Designing a minibinder against Spiroplasma RecU

The target was the Holliday junction resolvase RecU from Spiroplasma, possibly a single domain of it. The site combined strands rich in aromatic residues with neighboring helices and loops, and the binder was an 88-residue miniprotein.

Target sequence: MTKSYFKTKTGCDYYGLYQGHYIEFESKESNQQKFNLNNFKTHQLQQLALVHNHHGISFIIIYFHYYDRYFILSYQKLIEWIKLMSTKQIPLLYFIENGHELFLVFPNFLDFEPILNQLINYI

Starting binder: MELKYLLNGNVLYVPSGILTKEEIEKIAKEYEEEVKKNLDDSYEPFSAEILYDEKTKKYYAAVFVKKKGEKVEPVYKNEKSGLLIYKR

Backbone model:
């Protein structure tokens, strides 16, 4: 551990624990019909990778203003897009087919835990 | 003790071998004290937690840290399921 590491912003905005698993995620938004990967800072993507490679659960939550829809996309599915596609614009269809849609509901705010259970099963 | 990565306000340690849950809990407390000894004076641990990797069937320990004087509370807690979420 070094003191300089603690002085710079590192990691994603949210971290936590669920049923013995460390989780970390970033929340992003899009005003377009696609999500632009350039919305991520390098350290955010590096942290998602670090968590994934060390047996944690890492993902992103994306809100599309145009569609008024929320999705979780696991780090694995995010990196699959980055590796296989030439564009940094991720279309809504990719989130529908490879992600998990979230719905805002009063008392639970986000329908979060069933998706976490699915992500645990795939790691 | 092997350090896997350092997060701002978090430290993840991975014990070697396969241990019982009770052994992991004892080790997590020991890790918390060791992290405290190695932290910059401006930081302190606030939680030591047990992690489980179902793929390898290994337990791990995480020691969460904060700046001294900082109040860190979950932005979401579900006591029934054990979900805890913090915001940096």

All structures and binding outcomes here are computed predictions, with no affinity measurements behind them.

The first candidate carried Y5R, replacing a binder tyrosine that grazed target Leu50. Predicted binding strength held steady, and the change was set aside. The arginine lay against the target's own Tyr5, apparently to little advantage.

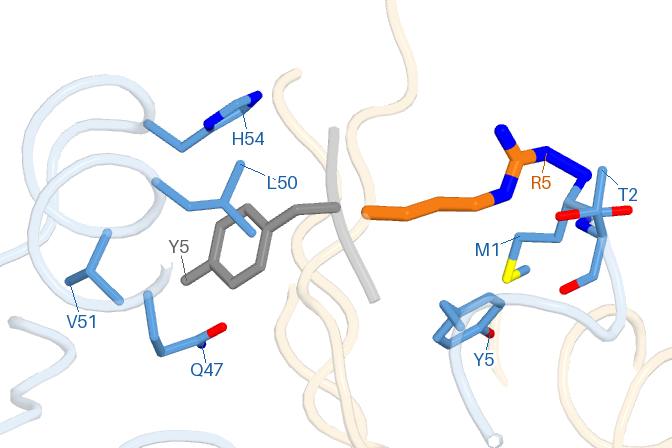
Y5R near target Tyr5 and Leu50, with the old side chain gray, the new one orange and target residues blue. The close-ups each come from a single predicted structure, whose polar contacts are dashed; some don't hold up in repeat predictions, and the text doesn't count them.

Next came F46V, I50F and Y86E. Binder Phe46 brushed target Tyr15, Ile50 had no lasting partner, and Tyr86 both rested on Tyr15 and paired with its backbone. Predicted binding deteriorated sharply, and the set was dropped. No reliable complex emerged. Stripping two aromatic rings from around Tyr15 may have hurt, as might crowding the binder's fold at position 50.

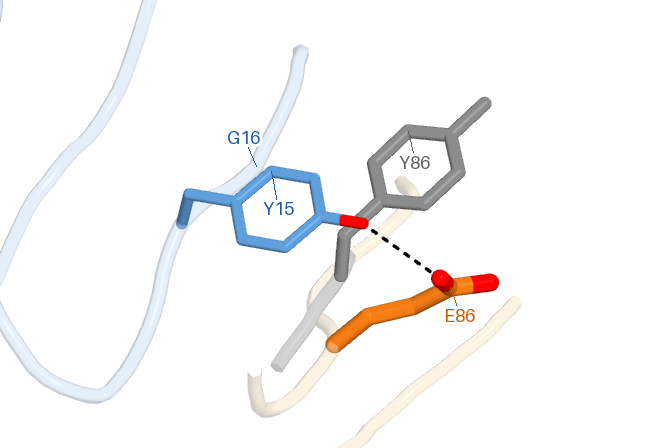
Y86E beside target Tyr15 and Gly16.

Another candidate combined Y86E with E54G and R88D. Binder Glu54 skimmed target His21, while Arg88 hydrogen-bonded to the backbone of Cys12 and Asp13, lay on Tyr15 and formed a salt bridge with Glu24. This variant was likely to bind far less avidly than the starting design and was discarded. Its placement was uncertain. An aspartate would repel Glu24, though losing Tyr86 could also account for the result.

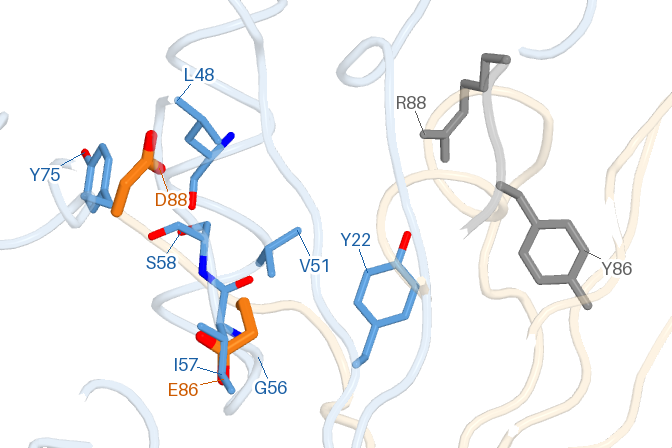
R88D and Y86E laid onto the earlier pose, with target Tyr22, Val51 and Ile57.

K4L and L7I altered a binder lysine resting on target His54 and a leucine loosely surrounded by Phe6, Tyr22, Leu50 and others. The computed verdict was neutral, so neither was kept. Leu4 still lay on His54, suggesting that this contact needed no charge. Ile7 found no steady partner, and binder Leu39 left target Phe6.

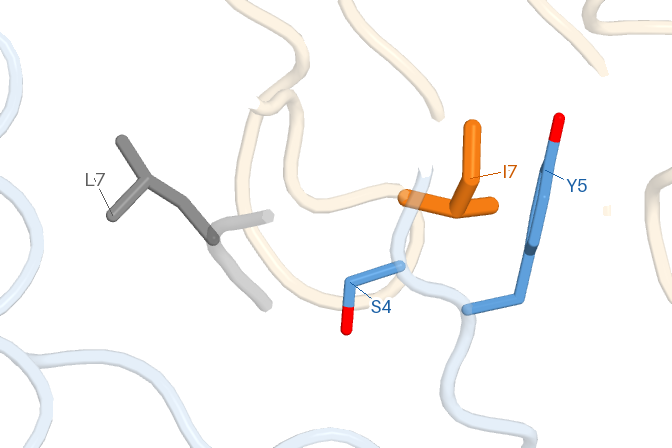
L7I near target Ser4 and Tyr5, with the old binder laid onto the new pose.

L3V and Y5F replaced binder residues in light contact with target Met1 and Leu50, respectively. Modelled binding stayed about level, and the starting design stood. Val3 lost touch with the target, while Phe5 settled against target Tyr5 and Leu50. The tyrosine hydroxyl seemed dispensable in this pose.

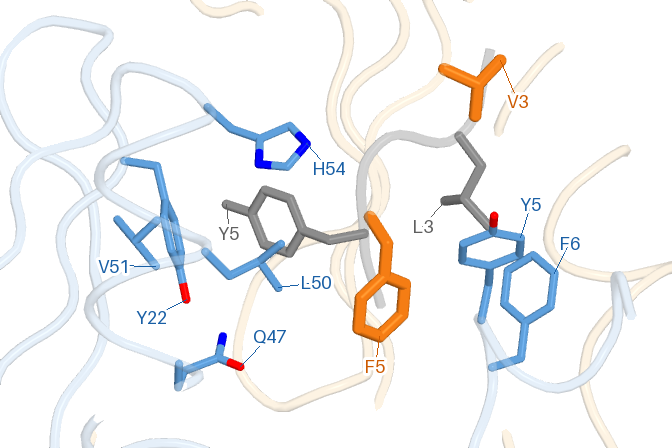
Y5F and L3V, with target Tyr5, Leu50 and His54.

N10W, N78H and K87W followed. Binder Asn10 lay against target Tyr15, Asn78 hydrogen-bonded to Glu113, and Lys87 rested on Tyr14. Binding was predicted to deteriorate severely, and all three were left behind. The model could not place the binder with confidence. The bulky tryptophans may have crowded the paired strands, or the histidine may have served Glu113 poorly.

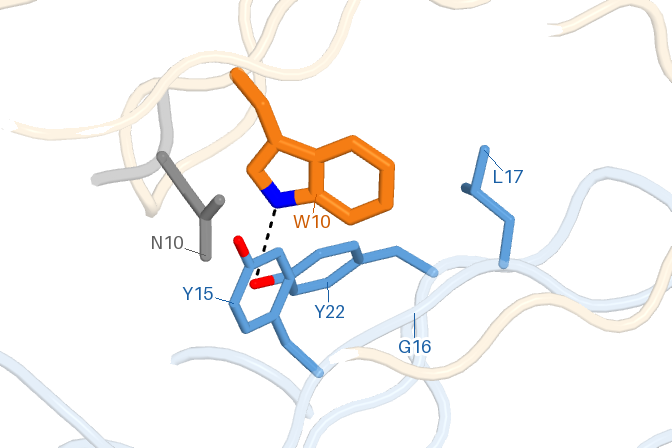
N10W beside target Tyr15, Leu17 and Tyr22.

The next candidate carried N38T, L83D and L84Y. Binder Asn38 grazed target Met1, Leu83 nestled among Tyr18, Phe112 and Glu113, and Leu84 paired with the backbone of Leu17. It was expected to bind less avidly than the starting design and was not retained. Tyr84 preserved the pairing and Thr38 brushed Phe6, but Asp83 left Phe112 and Glu113 to bond with the Gln19 backbone. Binder Tyr76 replaced Asn78 and Ser81 as the hydrogen-bond partner of Glu113. A carboxylate probably suited this greasy pocket with its acidic rim badly.

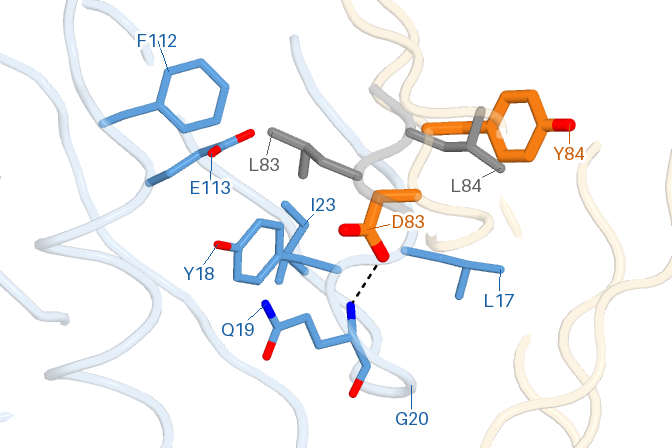
L83D and L84Y, with target Leu17, Tyr18, Gln19, Phe112 and Glu113.

L12M and F64D changed a binder leucine at the fringe of target His54 and a phenylalanine lying across Tyr15, Leu17 and Tyr22. The prediction was strongly unfavorable, and the pair was dropped. No dependable binding mode remained. Burying a charge against that hydrophobic patch seemed the likelier cause.

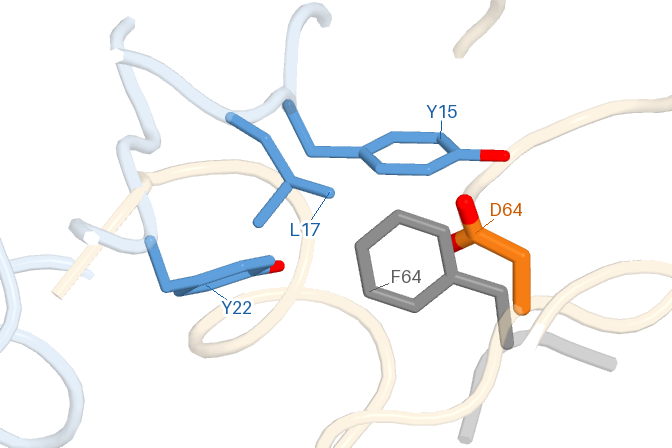
F64D laid onto the earlier pose, with target Tyr15, Leu17 and Tyr22.

Then came N8D, L12V and E54R. Binder Asn8 made a backbone hydrogen bond to target Thr10, while Leu12 and Glu54 only skirted His54 and His21. Predicted strength was essentially unchanged, and the set was not adopted. Asp8 merely brushed Lys9 and Val12 lost contact, but Arg54 reached His21 and Ile120, bonding to the latter's backbone. Gains and losses may have cancelled.

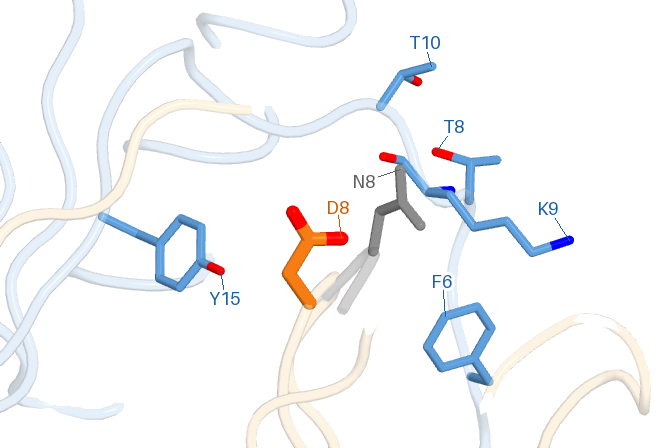
N8D near target Lys9 and Thr10.

L39V and K55L altered binder loop residues resting on target Phe6 and Ile123. Binding probably persisted unchanged in the model, and neither was kept. Both contacts vanished, with Leu55 only grazing His55, so these peripheral interactions presumably contributed little.

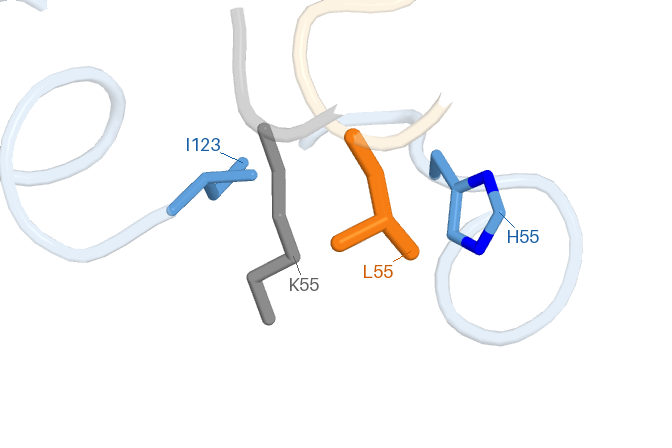
K55L with target His55 and Ile123.

N10Y put a ring in place of the binder asparagine against target Tyr15. The variant was predicted to bind about as well as the starting design, which remained in place. Tyr10 only skimmed Tyr15 and Tyr22, and binder Leu51 slipped off Tyr22. The ring evidently fitted without finding useful packing.

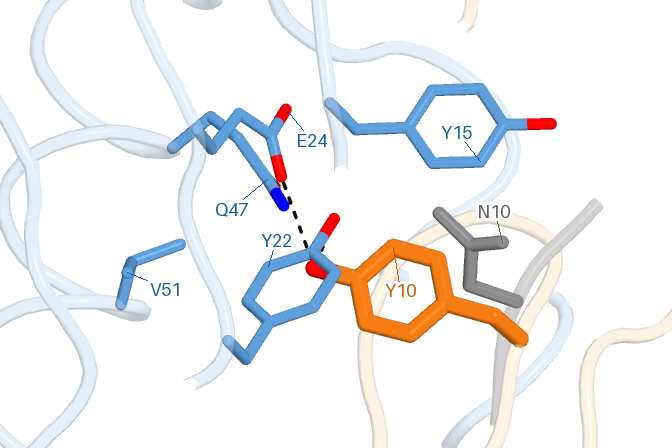
N10Y near target Tyr15 and Tyr22.

Y60R replaced a binder tyrosine that lay on target His55 and hydrogen-bonded to it. The computed verdict was favorable, making this the best design so far. Arg60 bonded instead to the backbone of His54. Binder Leu7 gained packing on Leu50 and Val75 on Tyr14, while Lys4 left His54. A long, flexible donor suits an exposed carbonyl at a helix end, and it may have let the binder seat better.

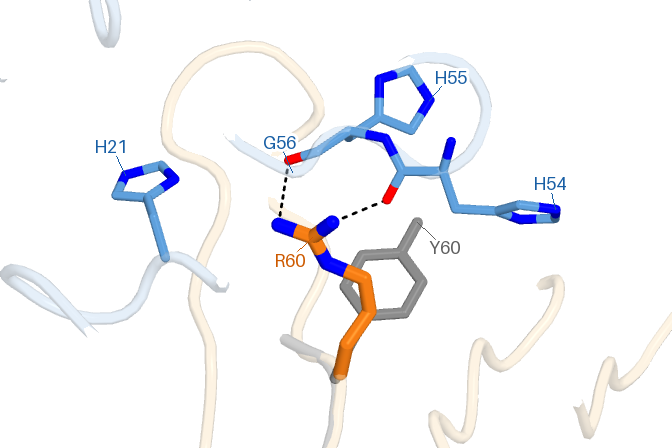
Y60R with target His21, His54 and His55.

On that background, G82S changed a binder glycine that just reached target Leu17. Predicted strength held level, and the change was passed over. Ser82 paired with the Gln19 backbone and binder Asn8 gained a bond to Glu24, but Ile85 lost its contact with Phe112, perhaps an even trade.

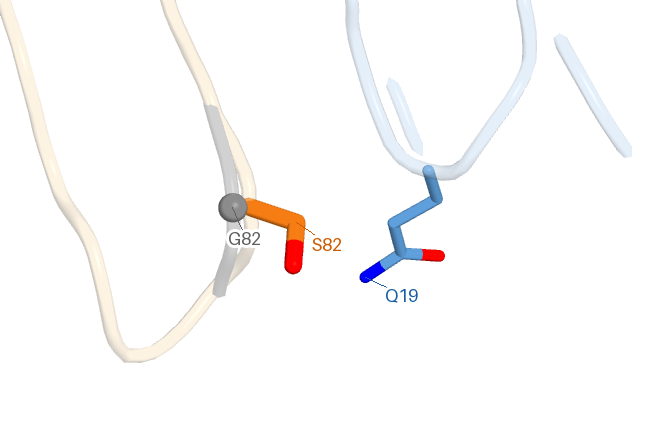
G82S beside target Gln19.

L7F and I85S came next. Binder Leu7 rested on target Leu50, and Ile85 sat among Tyr14, Phe25 and Phe112. Predicted binding deteriorated greatly, and the pair was discarded. No convincing complex formed. Serine would leave that aromatic pocket largely empty, although a clash from the new phenylalanine could not be excluded.

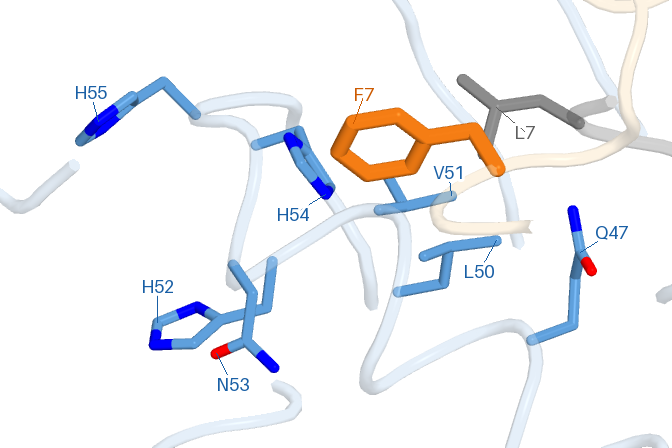
L7F laid onto the earlier pose, with target Gln47, Leu50 and His54.

Another candidate combined N8D, L51G and L83F. Binder Asn8 now touched target Gly11 and bonded to the Cys12 backbone, Leu51 lay on Gly20 and Tyr22, and Leu83 met Tyr18, Phe112, Glu113 and Leu116. It was predicted to bind more avidly than the best design so far and took its place. The pose shifted, with Phe83 reaching Leu17 and Ile23 as well as Tyr18, Glu113 and Leu116. Binder Ala62 met Leu17 and Asp53 bonded to His21, while Tyr52 lost its backbone pairing with Gly20. The larger ring may have filled the pocket better and Gly51 may have made room for the shift, but neither was tested alone. Asp8 sat near the like-charged Glu24, hardly an obvious help.

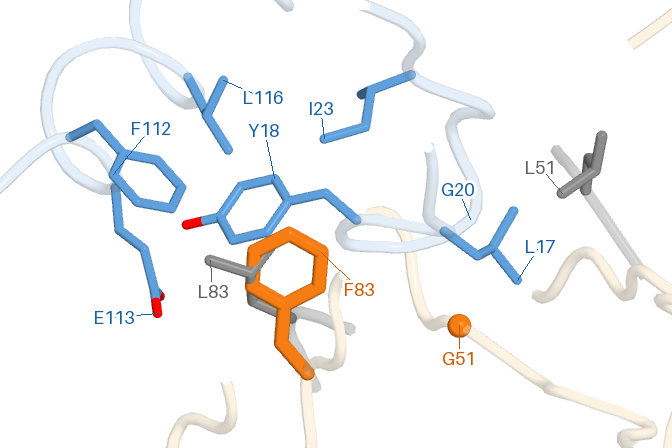
L83F and L51G, with target Leu17, Tyr18, Gly20, Ile23 and Leu116.

L7K and Y31K replaced a binder leucine, by now on target Phe6, and a helix tyrosine with no regular target contact. The prediction was favorable, and both were carried forward. The pose moved again: Lys7 formed a salt bridge with Asp13 and lay along Gln47, and binder Arg60 bonded to the Gly20 backbone. Lys31 stayed clear of the target. The new charge pair was a plausible explanation, though an indirect effect of Lys31 remained possible.

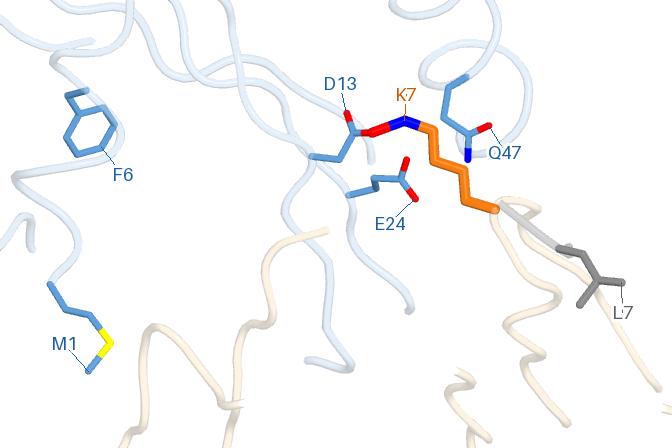
L7K with target Phe6, Asp13, Glu24 and Gln47.

Y5M, D53N and L84W were then tried together. Binder Tyr5 now lay on target Tyr22, Val51 and His54, bonding to the His54 backbone. Asp53 lay on and bonded to His21, and Leu84 lightly touched Tyr15 through Leu17. Predicted binding strength fell steeply, and the set was dropped. Met5 kept the packing without the hydrogen bond, Asn53 kept only its bond, and Trp84 added nothing. Binder Lys7 lost its salt bridge, Phe83 left Ile23, and Arg88 lost a bond to Tyr22. These scattered losses may have added up, but no single change could be blamed.

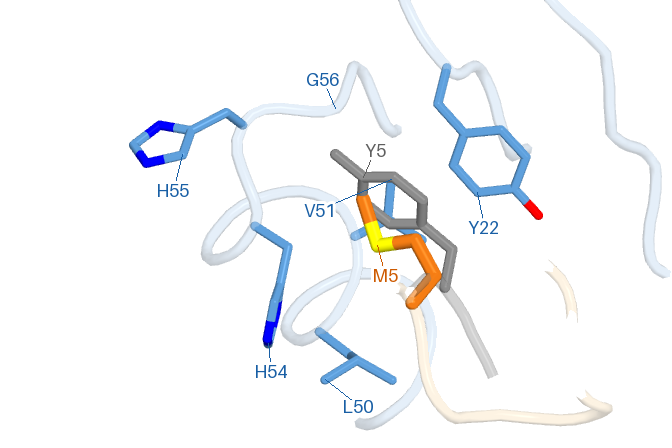
Y5M with target Tyr22, Val51 and His54.

The best design overall carried L7K, N8D, Y31K, L51G, Y60R and L83F. Its interface was modelled confidently, and it was predicted to bind far better than the starting design.

Final binder: MELKYLKDGNVLYVPSGILTKEEIEKIAKEKEEEVKKNLDDSYEPFSAEIGYDEKTKKYRAAVFVKKKGEKVEPVYKNEKSGFLIYKR

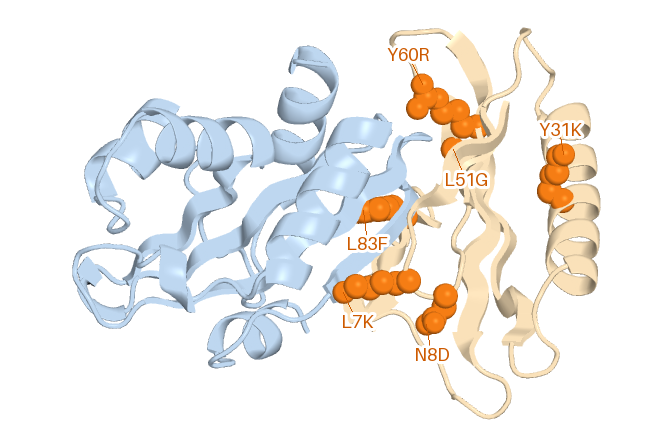
The final complex, with the target pale blue, the binder pale orange and side chains that differ from the start as orange spheres.

For this target, the predictions favor a binder strand paired with the backbone of Asp13 and Tyr15 and supported by hydrophobic packing. That means phenylalanine at binder position 83 against target Tyr18, Ile23 and Leu116, isoleucine at 85 among Tyr14, Phe25 and Phe112, and aromatic rings at 64 and 86 on Tyr15. Around this core, they favor lysine at 7 for target Asp13, arginine at 88 for Glu24, arginine at 60 for a backbone carbonyl, and hydrogen-bond donors at 76 and 78 for Glu113. In the final pose, binder Tyr5 and Asp53 also appear worth keeping for target His54 and His21. The predictions argue against acids at 64, 83, 86 or 88 and a small polar residue at 85, although each of these was tried only alongside other changes.